Q: Which surface of the target, a Bacillaceae antibiotic biosynthesis monooxygenase, does this nanobody cover?

Target: MKPITINAIMTAKPGMEDNLFQEMQKMVAPSRAEKGCEEYTLHQSVEQEGVFVFYETWQDEEALKEHVATKHYQNYRRKIESLVEKREVYRLTKV

Starting nanobody: QVQLQESGGGLVQPGGSLRLSCAASGFTFDIIVSSWVRQAPGEGREWVSFIVALNGKTYYADSVKGRFTIARDNVKNTLYLLMDSLKSDDTAVYYCAKEVLLDSGDLIDYWGQGTQVTVSS

Folding the sequences together gives this model.
């Protein structure tokens, strides 16, 4: 099937920038180890402190759903709720 | 229009049992994971158990494994948490949450309002 690109944009609450970054960093290695993961990288905004982005590519929709269903994803989502002011997630296709 | 409504919480003695229910309505998108999440006083939210919609696989946090059972009734569109051998440490507000994939491609969570479980002698 066709690959799925995800941009997950996280804006930290004031004062929580380092904590959010640390939790997002913990996701990189386990996510890259998933069978259907083609890309999983963490970026920081150069213009706005405390804005971080996961750039993800998943083999197909099943791989993305499997990612959501992992313990590391579920743990991460619970831990960041007190750290994040704004979460925006976009599913993209290459044009 | 999407709603999640928890029920079944209450006051119970240590060693007791409760069954929590979560009625879901208004979902027109792919539910990926249905979960129970709890928040104890003064603590962050902690996932307790989740079930994968597609294949029905279940997962439990180590703190509840062997004592809690997640179940679903797809006909009634209801998620359950059967809690046995309750301890004081299980005292928390319990939330039902569903992570969904919208038609737009966005991944988002929907949450209920929570139901209080209190375990005290």
């Amino acid at each position: 099937m066709k690959p799925i690109t995800i941009n997950a944009i996280m804006t930290a609450k004031p004062g929580m920038e380092d904590n959010l970054f640390q939790e997002m960093q913990k996701m990189v290695a386990p996510s890259r180890a998933e069978k259907g993961c083609e890309e999983y990288t963490l970026h920081q905004s150069v213009e706005q402190e405390g804005v971080f982005v996961f750039y993800e590519t998943w083999q197909d929709e099943e791989a993305l759903k499997e990612h959501v269903a992992t313990k590391h994803y579920q743990n991460y989502r619970r831990k960041i709720e007190s750290l994040v002011e704004k979460r925006e997630v976009y599913r993209l296709t290459k044009v | 229009q999407v709603q999640l409504q928890e029920s079944g919480g209450g006051l119970v003695q240590p060693g007791g049992s409760l069954r929590l229910s979560c009625a879901a309505s208004g979902f027109t998108f792919d539910i990926i994971v249905s979960s129970w999440v709890r928040q104890a006083p003064g603590e962050g939210r902690e996932w307790v158990s989740f079930i994968v919609a597609l294949n029905g696989k279940t997962y439990y946090a180590d703190s509840v494994k062997g004592r809690f059972t997640i179940a679903r009734d797809n006909v009634k569109n209801t998620l359950y948490l059967l809690m046995d051998s309750l301890k004081s440490d299980d005292t928390a507000v319990y939330y039902c949450a569903k992570e969904v994939l919208l038609d737009s491609g966005d991944l988002i969570d929907y949450w209920g309002q929570g139901t209080q479980v209190t375990v005290s002698s």

A: It covers a mostly helical face, where hydrophobic side chains lie among charged ones, using both its CDR loops and its framework. Every structure and binding effect described here is computed, not measured. Numbering is sequential, without an antibody scheme, and each variant is compared with the reference, the best design so far.

Q: What does F50N do in CDR2?

A: Phe50 rests against target Ala69, Lys71 and Gln74. The replacement is computed to be strongly unfavorable, leaving no reliable binding pose. Small, polar asparagine probably cannot cover the same surface as the ring.

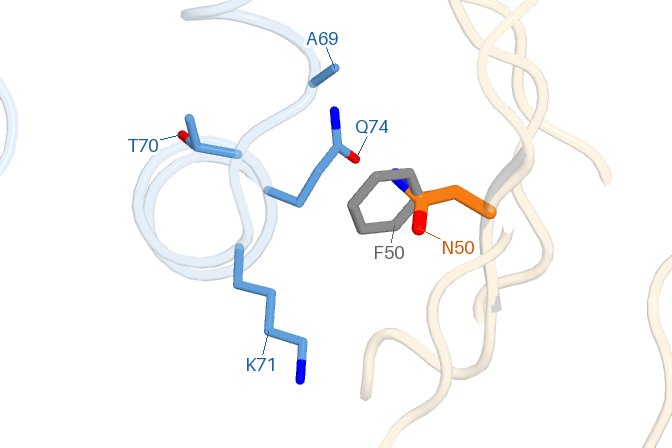
F50N near target Ala69, Lys71 and Gln74, with the old side chain gray, the new orange and the target blue. These views use one predicted model apiece and draw its polar contacts as dashes; the text follows the consensus of the predictions, so the two can differ.

Q: What about D30S in CDR1, with G105Y and I108F in CDR3?

A: Asp30 forms a salt bridge with target Lys65, near the like-charged Glu61. Gly105 grazes target Arg91, and Ile108 has no lasting contact. The variant ranks far lower and cannot be placed reliably. The lost charge or added bulk could be responsible.

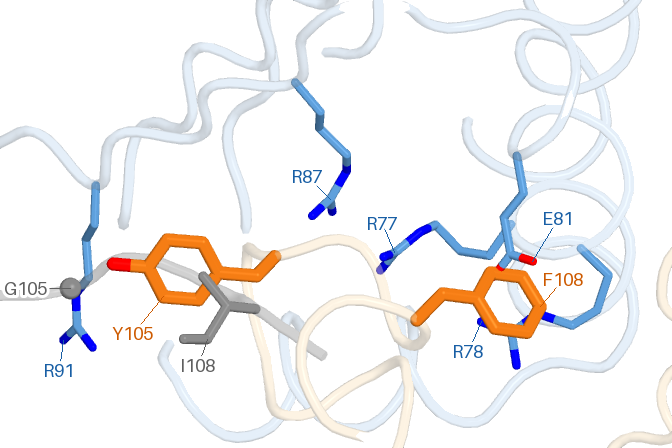
G105Y and I108F near target Arg77, Arg87 and Arg91.

Q: And I32E, V33H and D109Q?

A: In CDR1, Ile32 touches target Lys65 and Val68, and Val33 touches target Val68 and Ala69. CDR3's Asp109 pairs with target Arg77 and Arg78. The combination is predicted to weaken binding greatly, and no clear pose emerges. It plausibly sacrifices both hydrophobic contact and charge pairing.

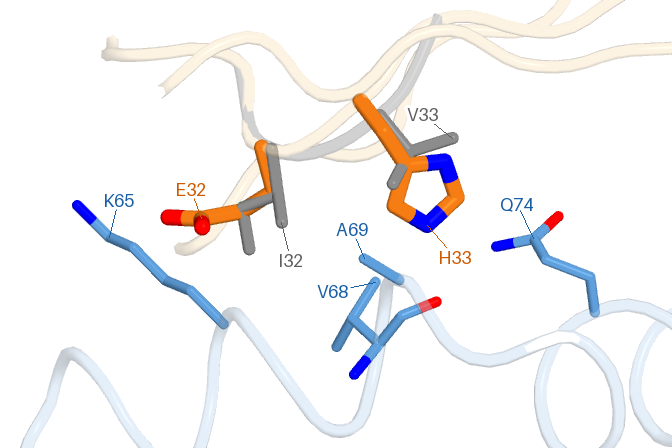
I32E and V33H beside target Lys65, Val68 and Ala69.

Q: How do D30Y, V33I and S35R fare, all in CDR1?

A: Asp30 pairs with target Lys65, Val33 meets target Val68 and Ala69, and Ser35 has no regular partner. Together the replacements rank far lower, with an uncertain pose. Arginine might crowd the interface or repel the target's arginines, but no single cause is isolated.

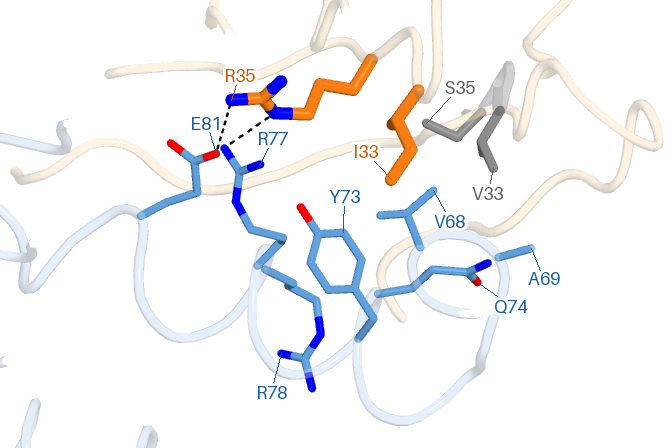
V33I and S35R near target Val68, Ala69, Arg77 and Arg78.

Q: What happens with V33F, F50H and L101K?

A: Val33 and Phe50 share target Ala69, while CDR3's Leu101 leans on target Glu61. This set is predicted to be very harmful, and its contacts are unresolved. Enlarging one hydrophobic side chain while making two others polar may spoil the fit.

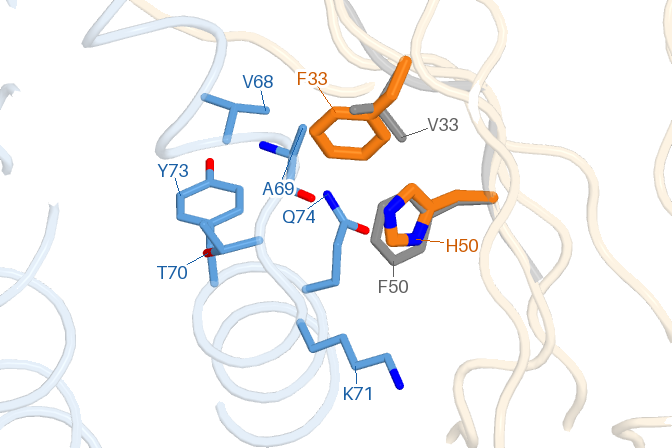
V33F and F50H around target Val68, Ala69 and Gln74.

Q: And F50I, replacing the ring that lies on target Ala69, Lys71 and Gln74?

A: It ranks far lower, without a dependable pose. Since isoleucine and asparagine both fall short, the site seems to need phenylalanine's broad, flat shape as well as its hydrophobicity.

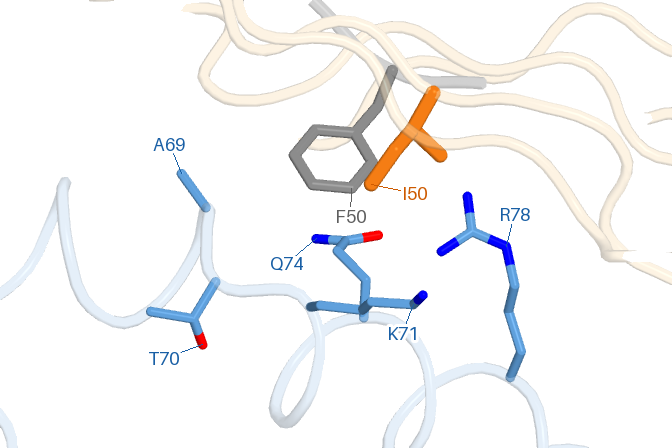
F50I beside target Ala69, Lys71 and Gln74.

Q: What of S35G, D106S and L107I?

A: Ser35 has no stable contact. In CDR3, Asp106 brushes target Val89, and Leu107 sits against target Leu64 and Val68. The trio is computed to be highly unfavorable, with no settled pose. Added flexibility, lost charge or altered branching could each contribute.

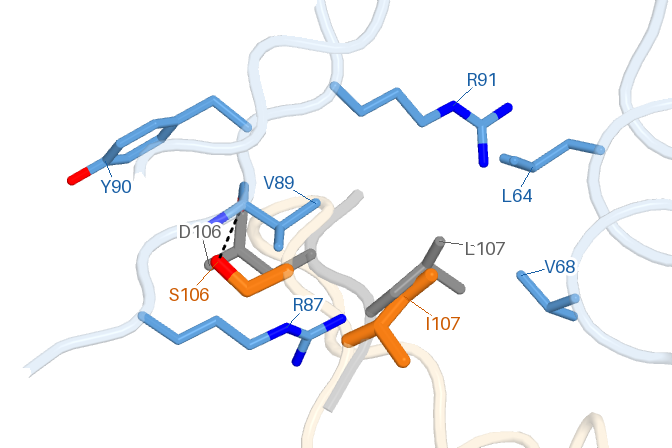
D106S and L107I near target Leu64, Val68 and Val89.

Q: What does Y59R do in CDR2?

A: Tyr59 lies along target Lys71. Arginine is predicted to weaken binding sharply, and the pose becomes uncertain. Placing a positive charge beside that lysine is a likely cost.

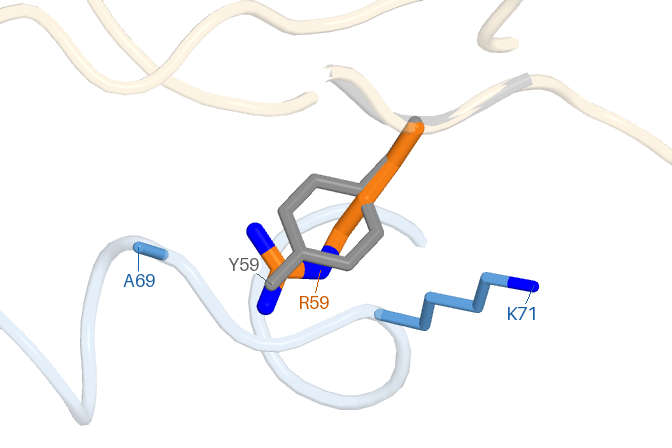
Y59R near target Ala69 and Lys71.

Q: And D106Y, where aspartate only skims target Val89?

A: The variant ranks far lower and has no reliable placement. That faint original contact does not explain so large an effect.

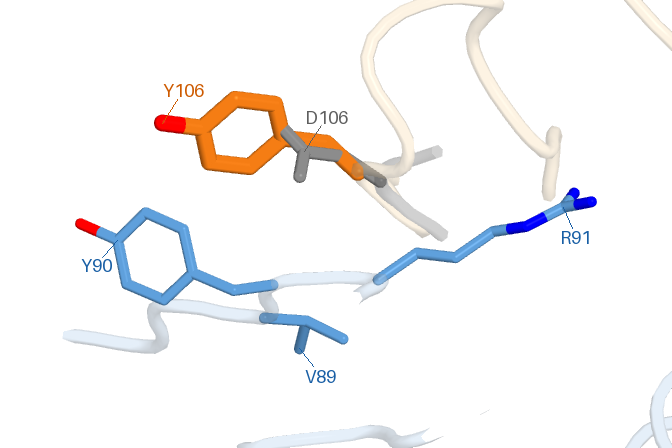
D106Y beside target Val89, Tyr90 and Arg91.

Q: How does E99T in CDR3 compare?

A: Glu99 touches target Val68 and Tyr73, hydrogen-bonds to that tyrosine and forms a salt bridge with target Arg77. The replacement is predicted to strengthen binding, and it enters the reference. Thr99 keeps only the Val68 contact. Binder Phe50 gains target Thr70, binder Leu101 gains target Leu64, and binder Leu107 shifts from target Leu64 to Tyr73, while framework Trp47 loses target Arg78. A short, neutral side chain may let its neighbors settle better, outweighing the lost polar bonds.

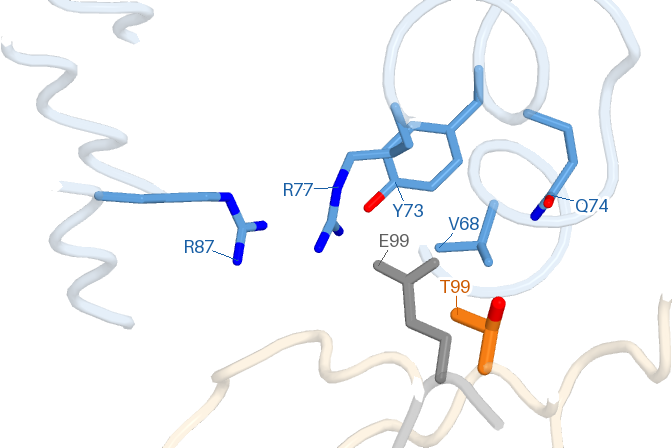
E99T near target Val68, Tyr73 and Arg77.

Q: What about D109Y?

A: Asp109 now pairs with target Arg78, close to the like-charged target Glu81. Tyrosine is predicted to be very harmful, giving no clear pose. The salt bridge probably matters more than any relief from repulsion.

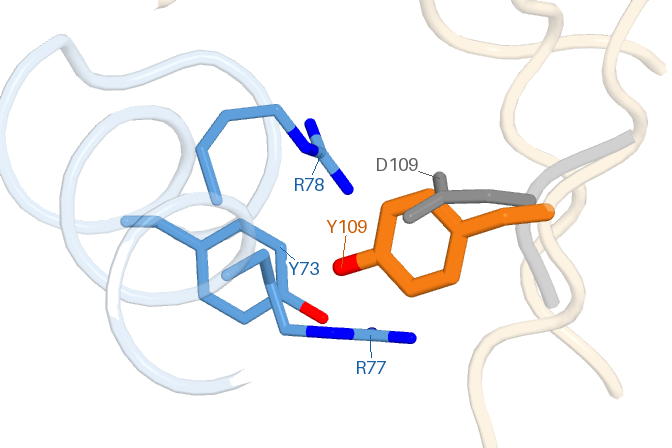
D109Y beside target Tyr73, Arg77 and Arg78.

Q: And V33I on its own?

A: In this reference, Val33 touches only target Ala69. Isoleucine ranks higher and is carried forward. It reaches target Val68, Ala69 and Gln74, suggesting that its extra carbon fills spare room. Binder Trp47 gains a hydrogen bond to target Asn75, though binder Phe50 loses target Thr70 and Lys71, and binder Val52 loses target Ala69. The earlier variant containing V33I probably suffered from its other replacements or its different background.

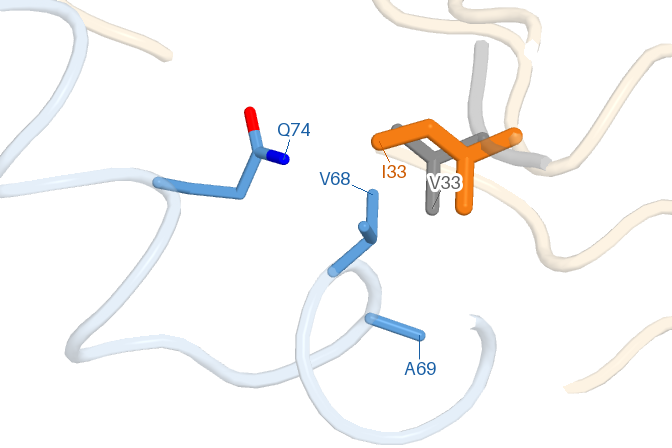
V33I beside target Val68, Ala69 and Gln74.

Q: What do L54F, S104T and L107K do together?

A: CDR2's Leu54 grazes target Glu62, and CDR3's Ser104 hydrogen-bonds to target Arg91, backbone to backbone. Leu107 covers target Val68 and Tyr73, with a backbone hydrogen bond to target Arg87. The set is computed to be strongly unfavorable, its pose unresolved. Lysine on a hydrophobic patch is one plausible cause.

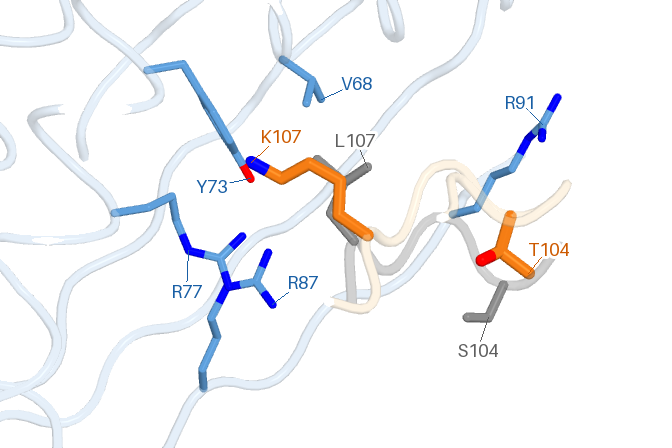
S104T and L107K near target Val68, Tyr73 and Arg91.

Q: And L107P alone, replacing that same leucine on target Val68 and Tyr73?

A: It ranks far lower, with no trustworthy pose. Proline restricts the backbone, which the loop may tolerate poorly in this particular sequence.

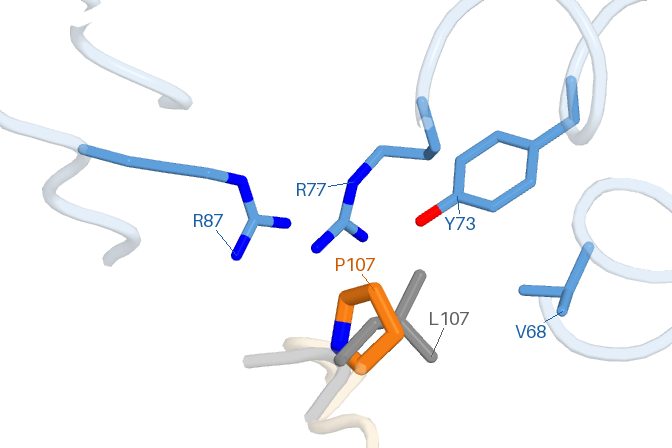
L107P near target Val68, Tyr73, Arg77 and Arg87.

Q: What about I31V, L54S and L107P together?

A: CDR1's Ile31 has no persistent contact, Leu54 skims target Glu62, and Leu107 meets target Val68, Tyr73 and Arg87. The combination is predicted to be helpful, and all three join the reference. Pro107 stays on target Val68 and Tyr73, with its backbone now hydrogen-bonded to target Arg77. Val31 and Ser54 make no steady contacts, and binder Ile33 loses target Val68. Proline's effect apparently depends on one or both companions, though the contacts do not show how.

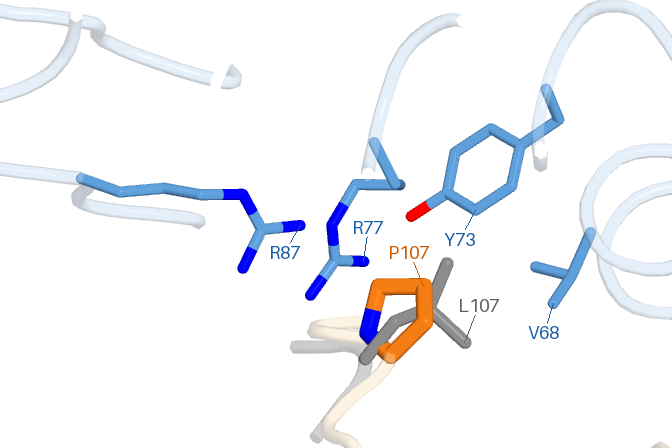
L107P near target Val68, Tyr73, Arg77 and Arg87.

Q: How does P107W fare, given proline's contacts with target Val68, Tyr73 and Arg77?

A: It is predicted to weaken binding greatly. Tryptophan touches all three plus target Arg87 and hydrogen-bonds to Tyr73, but the backbone bond to Arg77 is gone. Wider contact may not compensate for a changed loop shape.

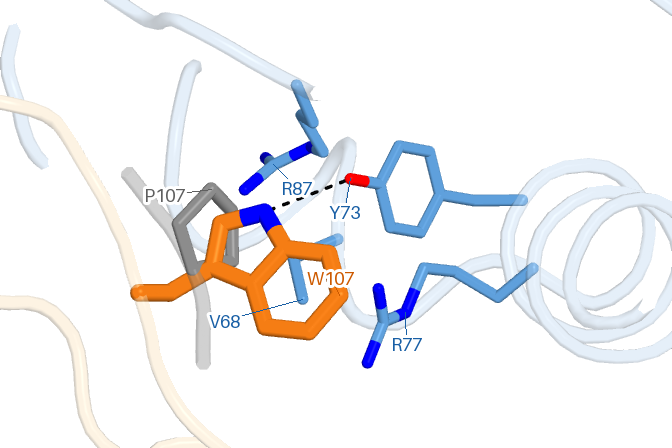
P107W among target Val68, Tyr73, Arg77 and Arg87.

Q: And L101R, G105W and I108Y?

A: Leu101 lies against target Glu61, Leu64 and Lys65. Gly105 lightly touches target Ile6, Leu64, Val89 and Arg91, while Ile108 has no regular partner. The variant ranks far lower and lacks a clear pose. Tryptophan may not fit glycine's space, or arginine may disrupt leucine's packing.

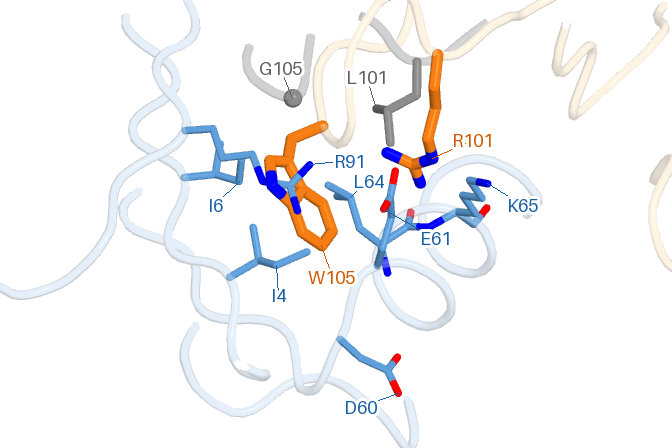
L101R and G105W near target Ile6, Glu61, Leu64 and Arg91.

Q: What does Y59W do where tyrosine rests on target Lys71?

A: It is computed to be highly unfavorable. Trp59 keeps that contact, but binder Trp47 loses target Lys71, Gln74 and Asn75. The larger ring probably displaces its framework neighbor.

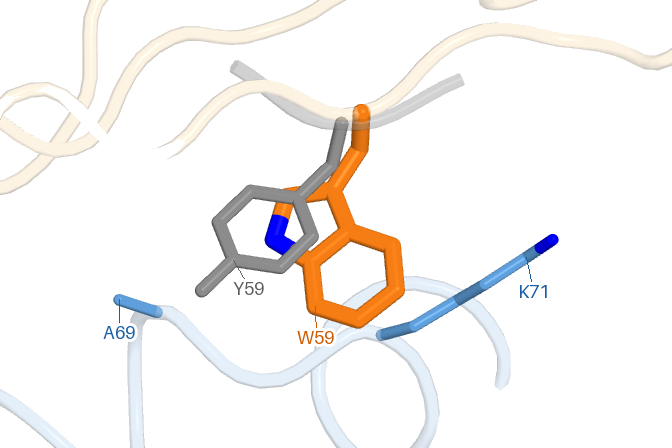
Y59W beside target Ala69 and Lys71.

Q: And D106R?

A: Asp106 now forms a salt bridge with target Arg87 and rests on target Val89. Arginine ranks lower. It retains Val89 but loses the bridge, and binder Pro107 loses its backbone bond to target Arg77. Reversing the charge likely brings repulsion from these arginines.

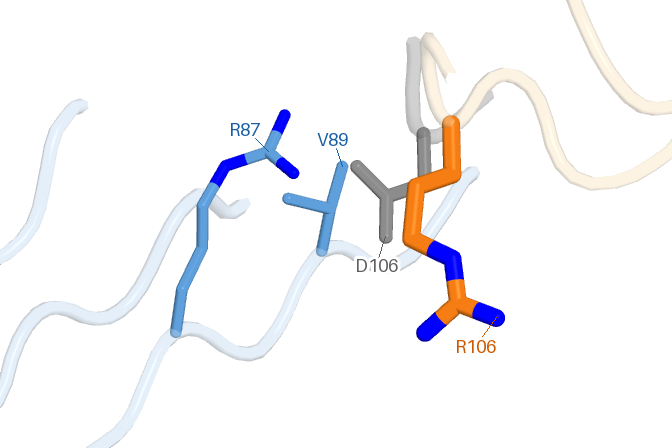
D106R beside target Arg87 and Val89.

Q: Which design ranks best overall?

A: The one carrying I31V, V33I, L54S, E99T and L107P. It ranks far higher than the start, and its interface is predicted with confidence.

Its sequence: QVQLQESGGGLVQPGGSLRLSCAASGFTFDVIISSWVRQAPGEGREWVSFIVASNGKTYYADSVKGRFTIARDNVKNTLYLLMDSLKSDDTAVYYCAKTVLLDSGDPIDYWGQGTQVTVSS

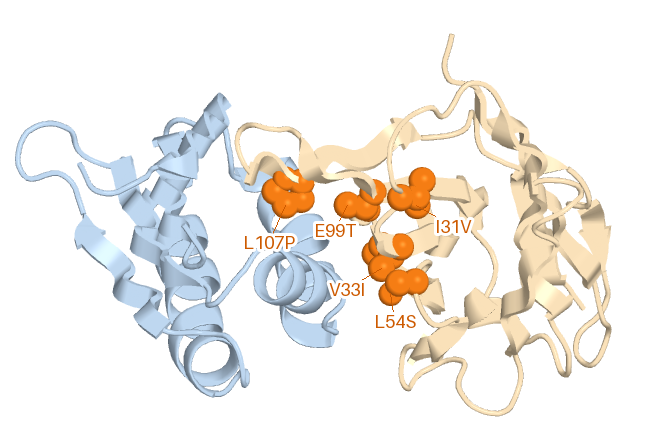
The final complex, with the target pale blue, the binder pale orange and side chains that differ from the start as orange spheres.

Q: What does this target want from a binder?

A: The predictions favor closely fitted hydrophobic side chains along its helical face. The binder's Ile32, Ile33 and Leu101 cover target residues including Leu64, Val68 and Ala69, while its aromatic Trp47, Phe50 and Tyr59 surround target Lys71. Threonine is preferred to glutamate at binder position 99. Pro107 suits target Val68 and Tyr73, but is favored only in the variant that also brings Val31 and Ser54.

Around that patch, the modelled interface pairs opposite charges: binder Asp106 with target Arg87, binder Asp109 with target Arg77 and Arg78, and framework Arg45 with target Glu81. Binder Ser104 adds a backbone hydrogen bond to target Arg91. The predictions disfavor replacing either aspartate, removing the ring at binder position 50, placing positive charge at 59, or introducing bulky tryptophan at 59 or 107.